# Antibody variants against bacterial 8-oxo-dGTP diphosphatase

Target, bacterial 8-oxo-dGTP diphosphatase (residues unprefixed): MIEYTQRKNEMKRNVNIIVVFNQNKSKVLMCKRKKAPFKGLYNFVGGKIEPNEDHLQAAYRELAEETNISKTDIELIHFMDFTYYLDDTLLETYIGTLSTNVDIHGEENQLAWIKLTDDFKDLNRFAGNGNIYHILKEISLMMPF

Starting antibody Fv (heavy chain H: and light chain L:, each numbered sequentially): VH: QVQLQESGPGLVKPSETLSLTCTVSGFLVIDYDLHWVRQAPGKGLEWLGVIFNDGKTVYNTPFTSRLTISVDTSKNQFSLKLSSVTAADTAVYYCARKLKRYLLHWGQGTLVTVSS VL: EIVLTQSPDFQSVTPKEKVTITCRASQSVDDDLHWYQQKPDQSPKLLIKHGDDLQSGIPSRFSGSGSGTDFTLTINSLEAEDAATYYCQQYDDFPITFGQGTKLEIK

Folding the sequences together gives this model.
């Protein structure tokens, strides 16, 4: 039976997140949803990876579209992939640090710099049911700045 | 302020190449996916193609042999070339910037007439 | 290729009335369906994104609903300036396609 292969193919929702640190690495860039569902919760920048799109260029594209940060202001590194079978999702994680202070603004969502000393386990403020905390912790353990 | 503006000849002879340039401000062409859309007089909108932020292109099926979309990063412009034109190619041509999955910023459009 | 079929093609309506325009996709487009308004001699203007998300600066009399294959644009209490052609557009799969358009006239 090819049930597993068919379920994996139907899990072809490919998305990315981009974890952006400010120049001195004291804060992380997040977006606050203005609309239901999850109105008022912070999440990382990200979106769908288009079919046949280069995955690194998709991360740069999503970053520009959501924040107005140019690929000339940051170098993104592919950090980690997560597979969420129950959510039918393959998530790619990219990280980068701004090389200079730049003006940021979003067309869809309110953007904010969140201090890395904040409580990312607070489910009343952060989306992802603890995934944001987990991802930031993995970054700090594997890629010390 | 994000702006796009089409420019090019308004009259093109049959069998020649239609060539348009989109000049942009408020963003770099290398950061976004950029589209061309046209509209024949009295008709609906027709998507022509996109150039991605990495320079790859996708063209609508009827145009794959005649259409070229390209970027000039030094001038911060992107362009359209449509070869072997006929009267059926007479239309208003729009350039547009995609945000997420919709076309938010459009140029004003430029009419191109294909006539002897 | 995903075909978007709008209904009606044309409608003449009295000011202050409610107008409903539908868009049916030949296959599911999830919420990747967006609505544009185009007035004569103007470029298209985004009204509704993702089926139901009102674009910033668009009057609240405009609303959208639907997901998958069946989508609706609603104009409550029609104004004279709403005389325009309306298009739905999908971005679920290439080629990107538009509906054939719905022309609204005000009596």
């Amino acid at each position: 039976m090819i049930e597993y292969t068919q379920r994996k193919n139907e899990m072809k929702r490919n998305v990315n997140i981009i974890v952006v640190f400010n120049q001195n690495k004291s804060k992380v860039l997040m977006c606050k949803r203005k609309k239901a569902p999850f109105k008022g919760l912070y999440n990382f920048v990200g979106g769908k990876i288009e079919p046949n799109e280069d995955h690194l260029q998709a991360a740069y594209r999503e970053l520009a579209e959501e924040t107005n940060i140019s690929k000339t202001d940051i170098e993104l590194i592919h950090f980690m992939d997560f597979t969420y079978y129950l959510d039918d999702t393959l998530l790619e994680t990219y990280i980068g640090t701004l090389s200079t202070n730049v003006d940021i603004h979003g067309e869809e969502n309110q953007l904010a710099w969140i201090k890395l000393t904040d409580d990312f386990k607070d489910l009343n403020r952060f989306a992802g049911n603890g995934n944001i905390y987990h991802i930031l912790k993995e970054i700090s353990l594997m890629m010390p700045f | 302020q994000v702006q796009l503006q089409e420019s090019g000849p308004g009259l093109v002879k049959p069998s020649e190449t239609l060539s348009l340039t989109c000049t942009v401000s408020g963003f770099l062409v290398i950061d976004y996916d950029l589209h061309w859309v046209r509209q024949a007089p009295g008709k609906g909108l027709e998507w022509l193609g996109v150039i991605f932020n990495d320079g790859k292109t996708v063209y609508n099926t009827p145009f794959t042999s005649r259409l070229t979309i390209s970027v000039d990063t030094s001038k911060n412009q992107f362009s359209l070339k449509l070869s072997s034109v006929t009267a059926a190619d007479t239309a208003v041509y729009y350039c547009a910037r995609k945000l997420k999955r919709y076309l938010l910023h459009w140029g004003q459009g430029t009419l191109v007439t294909v006539s002897s | 290729e995903i075909v978007l079929t709008q209904s009606p093609d044309f409608q003449s309506v009295t000011p202050k009335e409610k107008v409903t325009i539908t868009c049916r996709a030949s296959q599911s487009v999830d919420d990747d369906l967006h609505w544009y308004q185009q007035k004569p001699d103007q470029s298209p203007k985004l009204l509704i994104k993702h089926g139901d998300d009102l674009q910033s600066g668009i009057p609240s009399r405009f609303s959208g609903s639907g997901s998958g294959t069946d989508f609706t644009l609603t104009i409550n209490s029609l104004e004279a300036e709403d005389a325009a052609t309306y298009y739905c557009q999908q971005y679920d799969d290439f080629p990107i396609t538009f509906g054939q358009g719905t022309k609204l006239e005000i009596k």

All structures and binding effects here are computed predictions that only experiments could confirm.

## Trial 1: H to N at position H:105

Q: H:H105, in CDR-H3, only grazes the target's E107. What happens with asparagine in its place?

A: Predicted affinity is essentially unchanged, so the starting design remains the parent, the best design so far. H:N105 makes no lasting target contact, suggesting that the histidine contributes little.

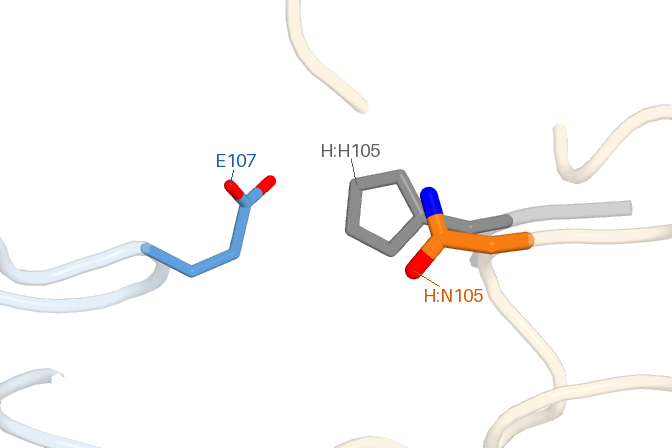
H to N at position H:105 near target E107, with the old side chain gray, the new one orange and target residues blue. Only one of the repeated predictions is pictured each time, with dashes for its possible hydrogen bonds; a bond that most other predictions lack is treated as absent in the text.

## Trial 2: D to E at position H:31

Q: In CDR-H1, H:D31 rests against S70 and hydrogen bonds to both S70 and the K71 backbone. How does a longer acid fare?

A: Predicted affinity decreases sharply, and the parent is kept. The variant cannot be placed reliably on the target, so its contacts are unknown. Since glutamate preserves the charge, side-chain length probably matters here.

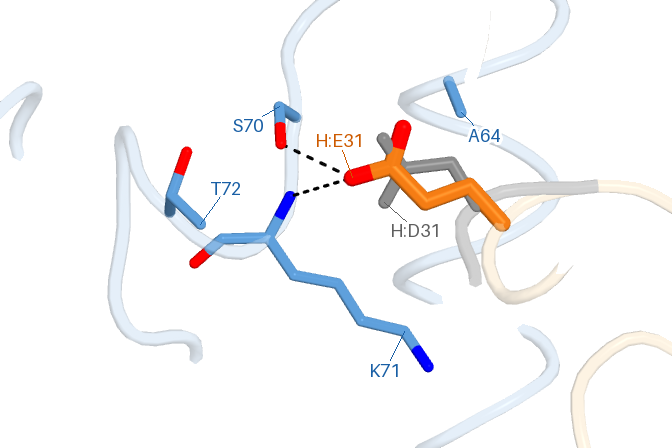
D to E at position H:31, with target A64, S70, K71 and T72.

## Trial 3: Y to K at position H:32

Q: H:Y32, in CDR-H1, lies against the helical residues A64 and E65, hydrogen bonding to the A64 backbone and to N68. What does lysine do here?

A: It is expected to reduce affinity and is not kept. H:K32 still touches A64 and E65 and forms a salt bridge with E107, but the tyrosine's hydrogen bonds disappear, as does the backbone bond between H:N53 and K71. These losses apparently outweigh the bridge and new packing by H:D31 and H:F52.

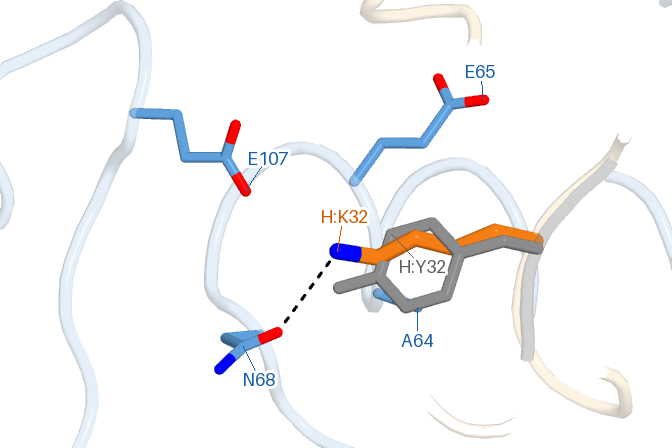
Y to K at position H:32, with target A64, E65, N68 and E107.

## Trial 4: D to S at position H:31

Q: What if a small, neutral serine replaces H:D31, the hydrogen-bonding partner of S70 and the K71 backbone?

A: The change is expected to reduce affinity greatly, so aspartate stays. No dependable bound structure emerges. Serine can form hydrogen bonds, but it may lack the reach or charge that this site favors.

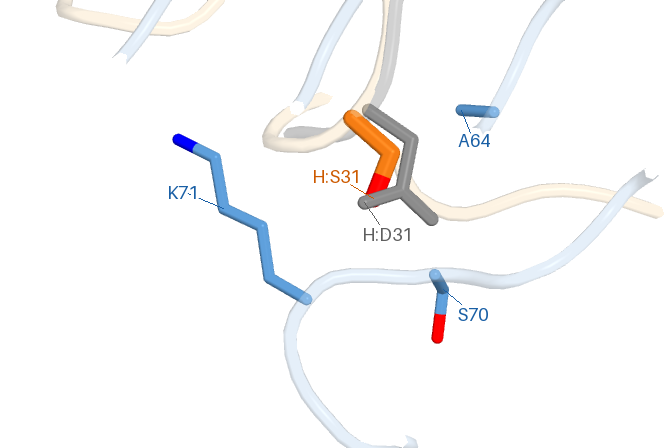
D to S at position H:31, with target A64, S70 and K71.

## Trial 5: D to E at position L:32

Q: L:D32, in CDR-L1, makes only glancing contact with K48 on a target strand. What follows from lengthening this acid?

A: Predicted affinity increases, and this variant becomes the parent. L:E32 forms a salt bridge with K48. The extra methylene probably brings the carboxylate close enough to pair with the lysine's positive charge.

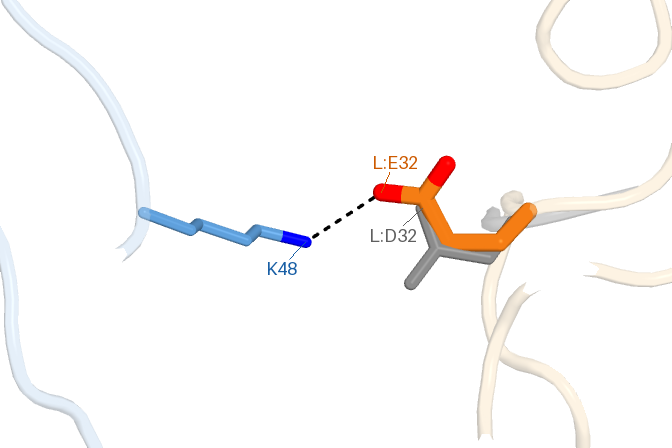
D to E at position L:32, with target K48.

## Trial 6: L to Y at position H:99

Q: H:L99, in CDR-H3, sits against E65 and E107. How does a larger, aromatic tyrosine compare?

A: Predicted affinity holds about level, and leucine is retained. H:Y99 keeps those contacts, reaches E108 and hydrogen bonds to E66, while H:H105 gains a hydrogen bond to E107. The cost of stripping water from these acids may cancel the benefit.

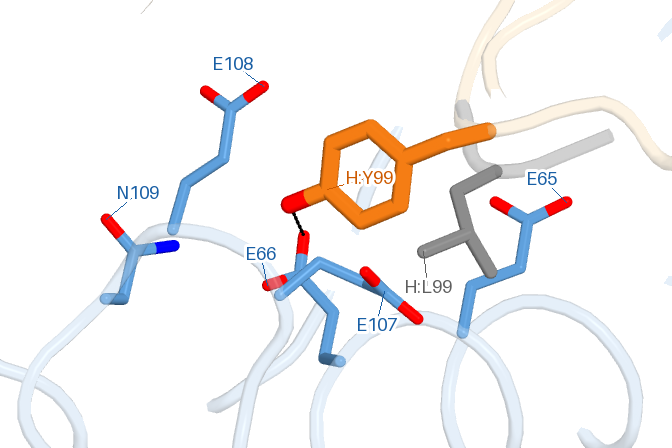
L to Y at position H:99, with target E65, E66, E107, E108 and N109.

## Trial 7: D to S at position H:54

Q: In CDR-H2, H:D54 leans on Q57 of a target helix. What is the effect of serine here?

A: The change is expected to enhance affinity and is carried forward. H:S54 still touches Q57, and elsewhere L:K49 makes contact with E108. The local contacts do not explain the gain, though removing a negative charge near the target's own D54 may ease repulsion.

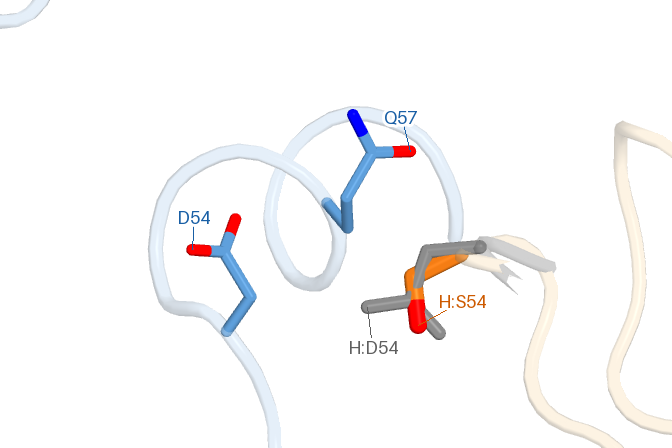
D to S at position H:54, with the target's D54 and Q57.

## Trial 8: K to S at position H:98

Q: H:K98, in CDR-H3, forms salt bridges with E50 and E65 while lying near the positive R61. What happens when it becomes serine?

A: There is little difference in predicted affinity, and the parent stands. H:S98 merely brushes E65. Relief from repulsion by R61 may balance the lost salt bridges.

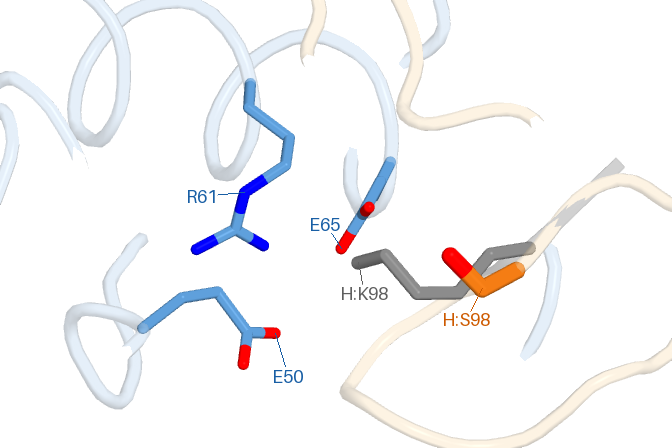
K to S at position H:98, with target E50, R61 and E65.

## Trial 9: D to Q at position H:31

Q: H:D31 hydrogen bonds to S70 and the K71 backbone. How does glutamine, a longer, neutral amide, perform there?

A: A large decrease in predicted affinity follows, and the change is dropped. H:Q31 touches S70 without the aspartate's hydrogen bonds. K71 also loses its packing with H:I30 and its backbone bond with H:N53, while H:R101 nears the like-charged K48. A new backbone bond between L:H50 and K35 seems insufficient to offset this disruption.

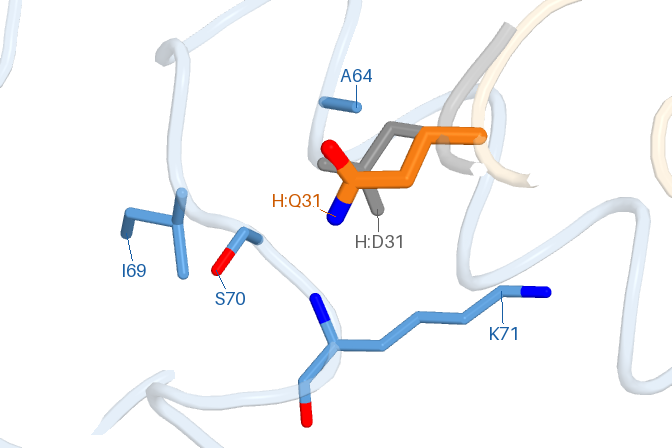
D to Q at position H:31, with target A64, I69, S70 and K71.

## Trial 10: K to E at position H:100

Q: H:K100, in CDR-H3, forms salt bridges with E62 and E66, hydrogen bonds to the G46 backbone, and bonds to E65 through its own backbone. What does reversing its charge do?

A: Predicted affinity decreases, so lysine stays. H:E100 retains the backbone bond to E65 but loses the G46 bond and the salt bridges, and sits near the negative E108. The likely cause is that this acidic cluster attracts a positive side chain and repels a negative one.

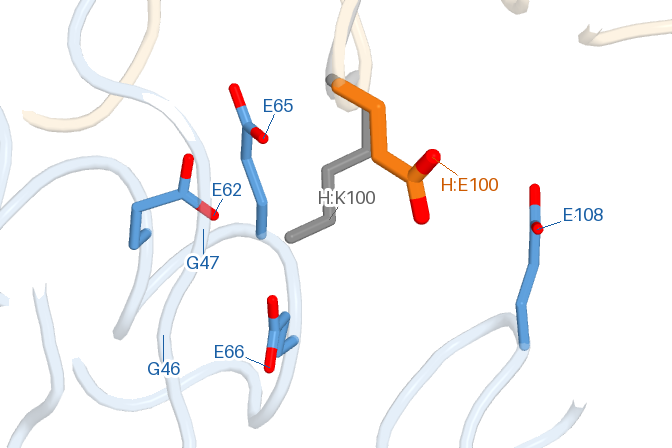
K to E at position H:100, with target G46, G47, E62, E65, E66 and E108.

## Trial 11: D to Y at position H:31

Q: What if an aromatic tyrosine takes the place of H:D31 beside S70 and the K71 backbone?

A: Predicted affinity decreases steeply, leaving the parent in place. The modelled complex is too uncertain to assign contacts. A bulky ring plausibly cannot reproduce the hydrogen-bond geometry of a short carboxylate.

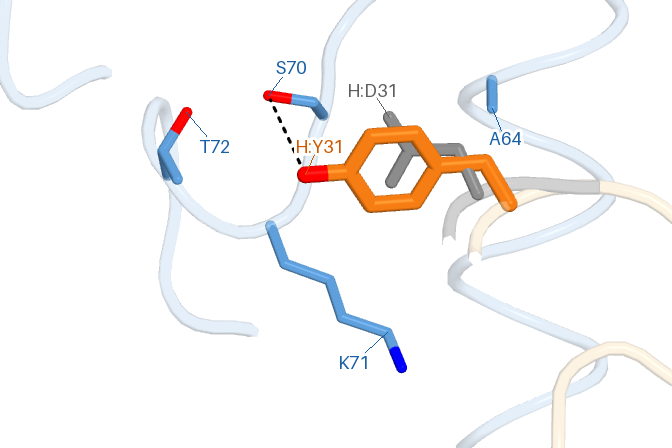
D to Y at position H:31, with target A64, S70, K71 and T72.

## Trial 12: D to T at position L:53

Q: L:D53, in CDR-L2, rests on K35 in a target loop. How does threonine compare?

A: Affinity is expected to stay much the same, and the change is not adopted. L:T53 hydrogen bonds to K35, while L:K49 loses contact with E108. The new bond may simply make up for the lost charge and packing.

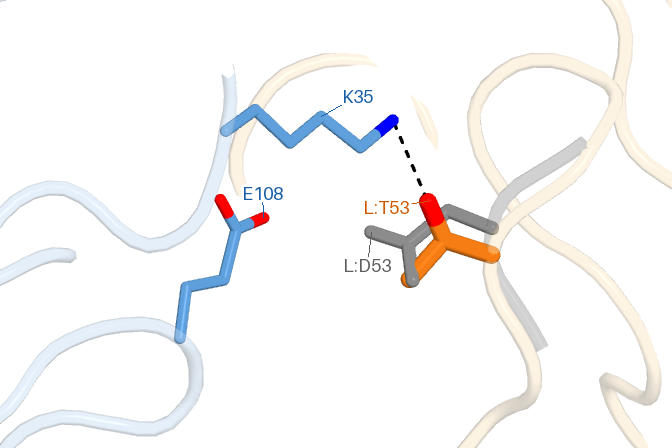
D to T at position L:53, with target K35 and E108.

## Trial 13: D to E at position H:33

Q: H:D33, in CDR-H1, forms a salt bridge with R61 and lies close to the acids E50 and E53. What does glutamate do here?

A: Predicted affinity scarcely moves, so the parent is kept. H:E33 preserves the bridge and adds packing against R61, and H:N53 gains a hydrogen bond to Q57. The negative charge remains beside E50 and E53, however, so repulsion presumably persists.

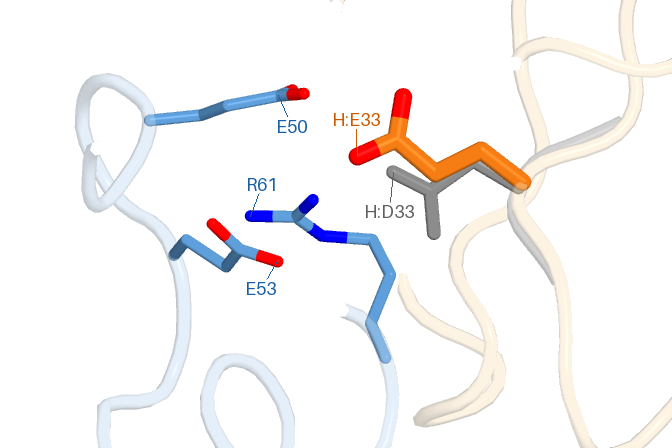
D to E at position H:33, with target E50, E53 and R61.

## Trial 14: V to I at position H:58

Q: H:V58, in CDR-H2, just skims the target loop residue N52. What comes of a slightly larger isoleucine?

A: Predicted affinity is comparable, and valine stays. H:I58 settles against N52, while L:Y91 loses its packing with E50. The exchange appears to be roughly even.

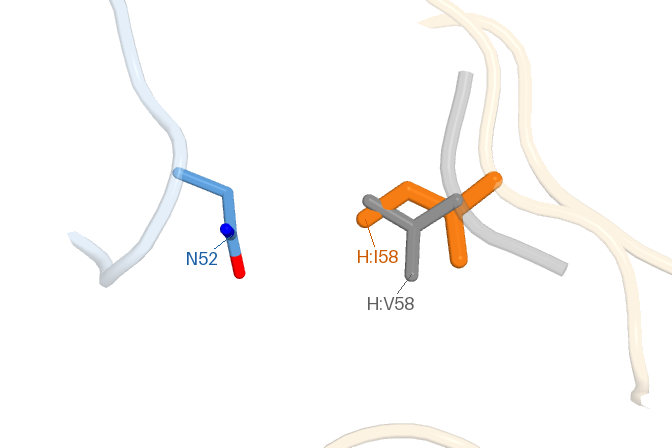
V to I at position H:58, with target N52.

## Trial 15: D to G at position H:31

Q: H:D31 engages S70 and the K71 backbone. What happens with glycine, which has no side chain?

A: Glycine is expected to reduce affinity markedly and is set aside. No trustworthy binding arrangement is predicted. Losing the carboxylate probably removes its hydrogen bonds, and the loop may also become more flexible.

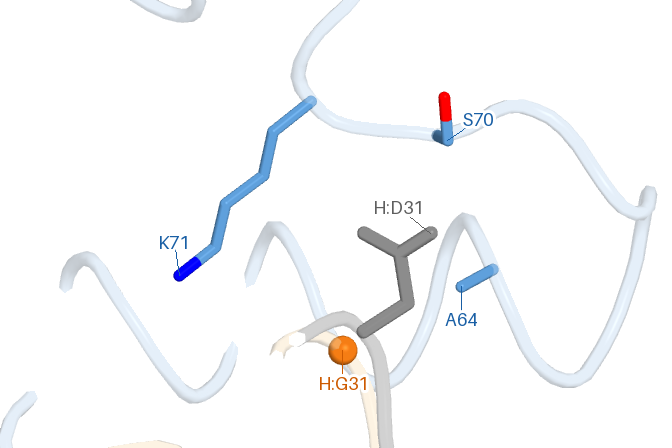
D to G at position H:31, with target A64, S70 and K71.

## Trial 16: F to V at position H:52

Q: In CDR-H2, H:F52 lies against E53. How does the smaller valine fare?

A: No clear shift in affinity is predicted, and phenylalanine is retained. H:V52 has no persistent target contact, and H:K100 gains packing against E108. H:D33 loses its bridge to R61 but also its proximity to E50 and E53, so favorable and unfavorable effects may cancel.

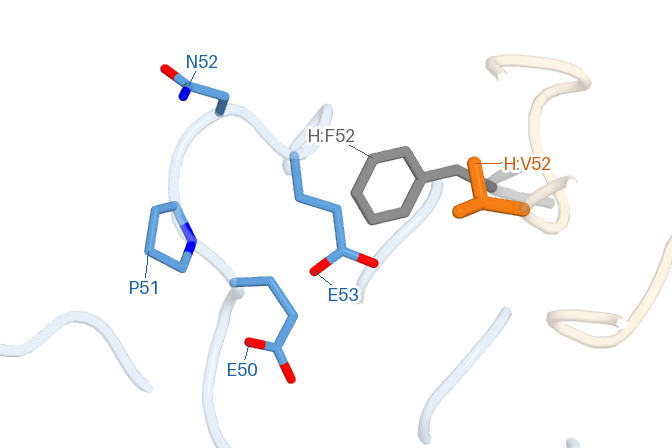
F to V at position H:52, with target E50, P51, N52 and E53.

## Trial 17: D to N at position H:33

Q: H:D33 pairs with R61 while sitting near E50 and E53. What does a neutral amide of similar size do?

A: Predicted affinity increases, making this variant the parent. H:N33 hydrogen bonds to E50 and E53 and rests against R61. Elsewhere, H:D31 gains packing with A64 and H:V58 with N52, while H:R101 loses it with E50 and L:K49 with E108. Turning repulsion into hydrogen bonding probably outweighs the lost salt bridge, consistent with the lack of gain from glutamate.

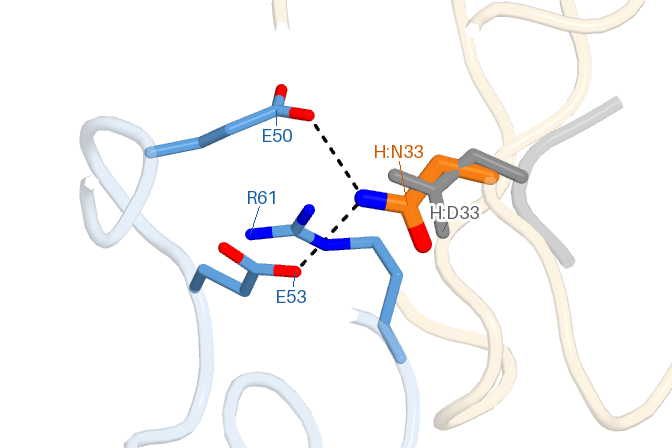
D to N at position H:33, with target E50, E53 and R61.

## The highest-ranked design

The best variant combines D to E at position L:32, D to S at position H:54 and D to N at position H:33. Together these changes are expected to enhance affinity greatly over the starting design, and the interface is modelled with confidence.

Final sequence: VH: QVQLQESGPGLVKPSETLSLTCTVSGFLVIDYNLHWVRQAPGKGLEWLGVIFNSGKTVYNTPFTSRLTISVDTSKNQFSLKLSSVTAADTAVYYCARKLKRYLLHWGQGTLVTVSS VL: EIVLTQSPDFQSVTPKEKVTITCRASQSVDDELHWYQQKPDQSPKLLIKHGDDLQSGIPSRFSGSGSGTDFTLTINSLEAEDAATYYCQQYDDFPITFGQGTKLEIK

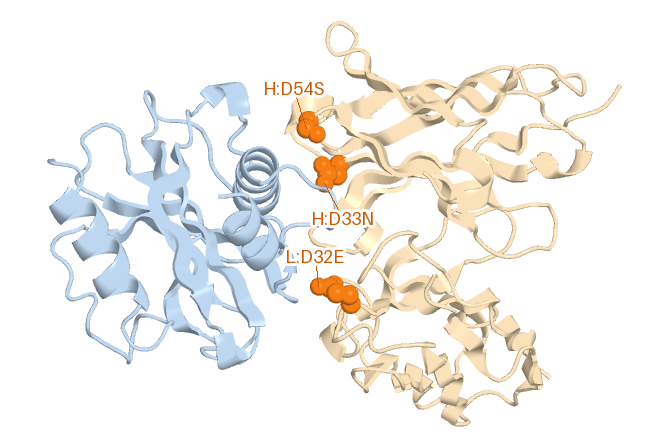
The whole final complex, with the target pale blue, the binder pale orange and side chains that differ from the start as orange spheres.

## What this target wants from a binder

The predictions most strongly favor aspartate at H:31, hydrogen bonded to S70 and the K71 backbone. Glutamate, serine, glutamine, tyrosine and glycine are all expected to reduce affinity greatly, suggesting a need for both short length and a carboxylate. Tyrosine at H:32, against A64 and E65, and lysine at H:100, paired with E62 and E66, also appear to carry the interface, although each is compared with only one alternative.

Around these anchors, the predictions favor side chains matched to the local charge: an acid long enough to reach K48 at L:32, a neutral hydrogen-bond donor facing E50 and E53 at H:33, and a small, uncharged residue beside Q57 at H:54. The changes tried at H:52, H:58, H:98, H:99, H:105 and L:53 leave predicted affinity about the same, even where they add contacts.

The predictions argue against replacing H:D31, putting lysine at H:32, or placing acids at H:33, H:54 or H:100, where the target has negative charges of its own nearby.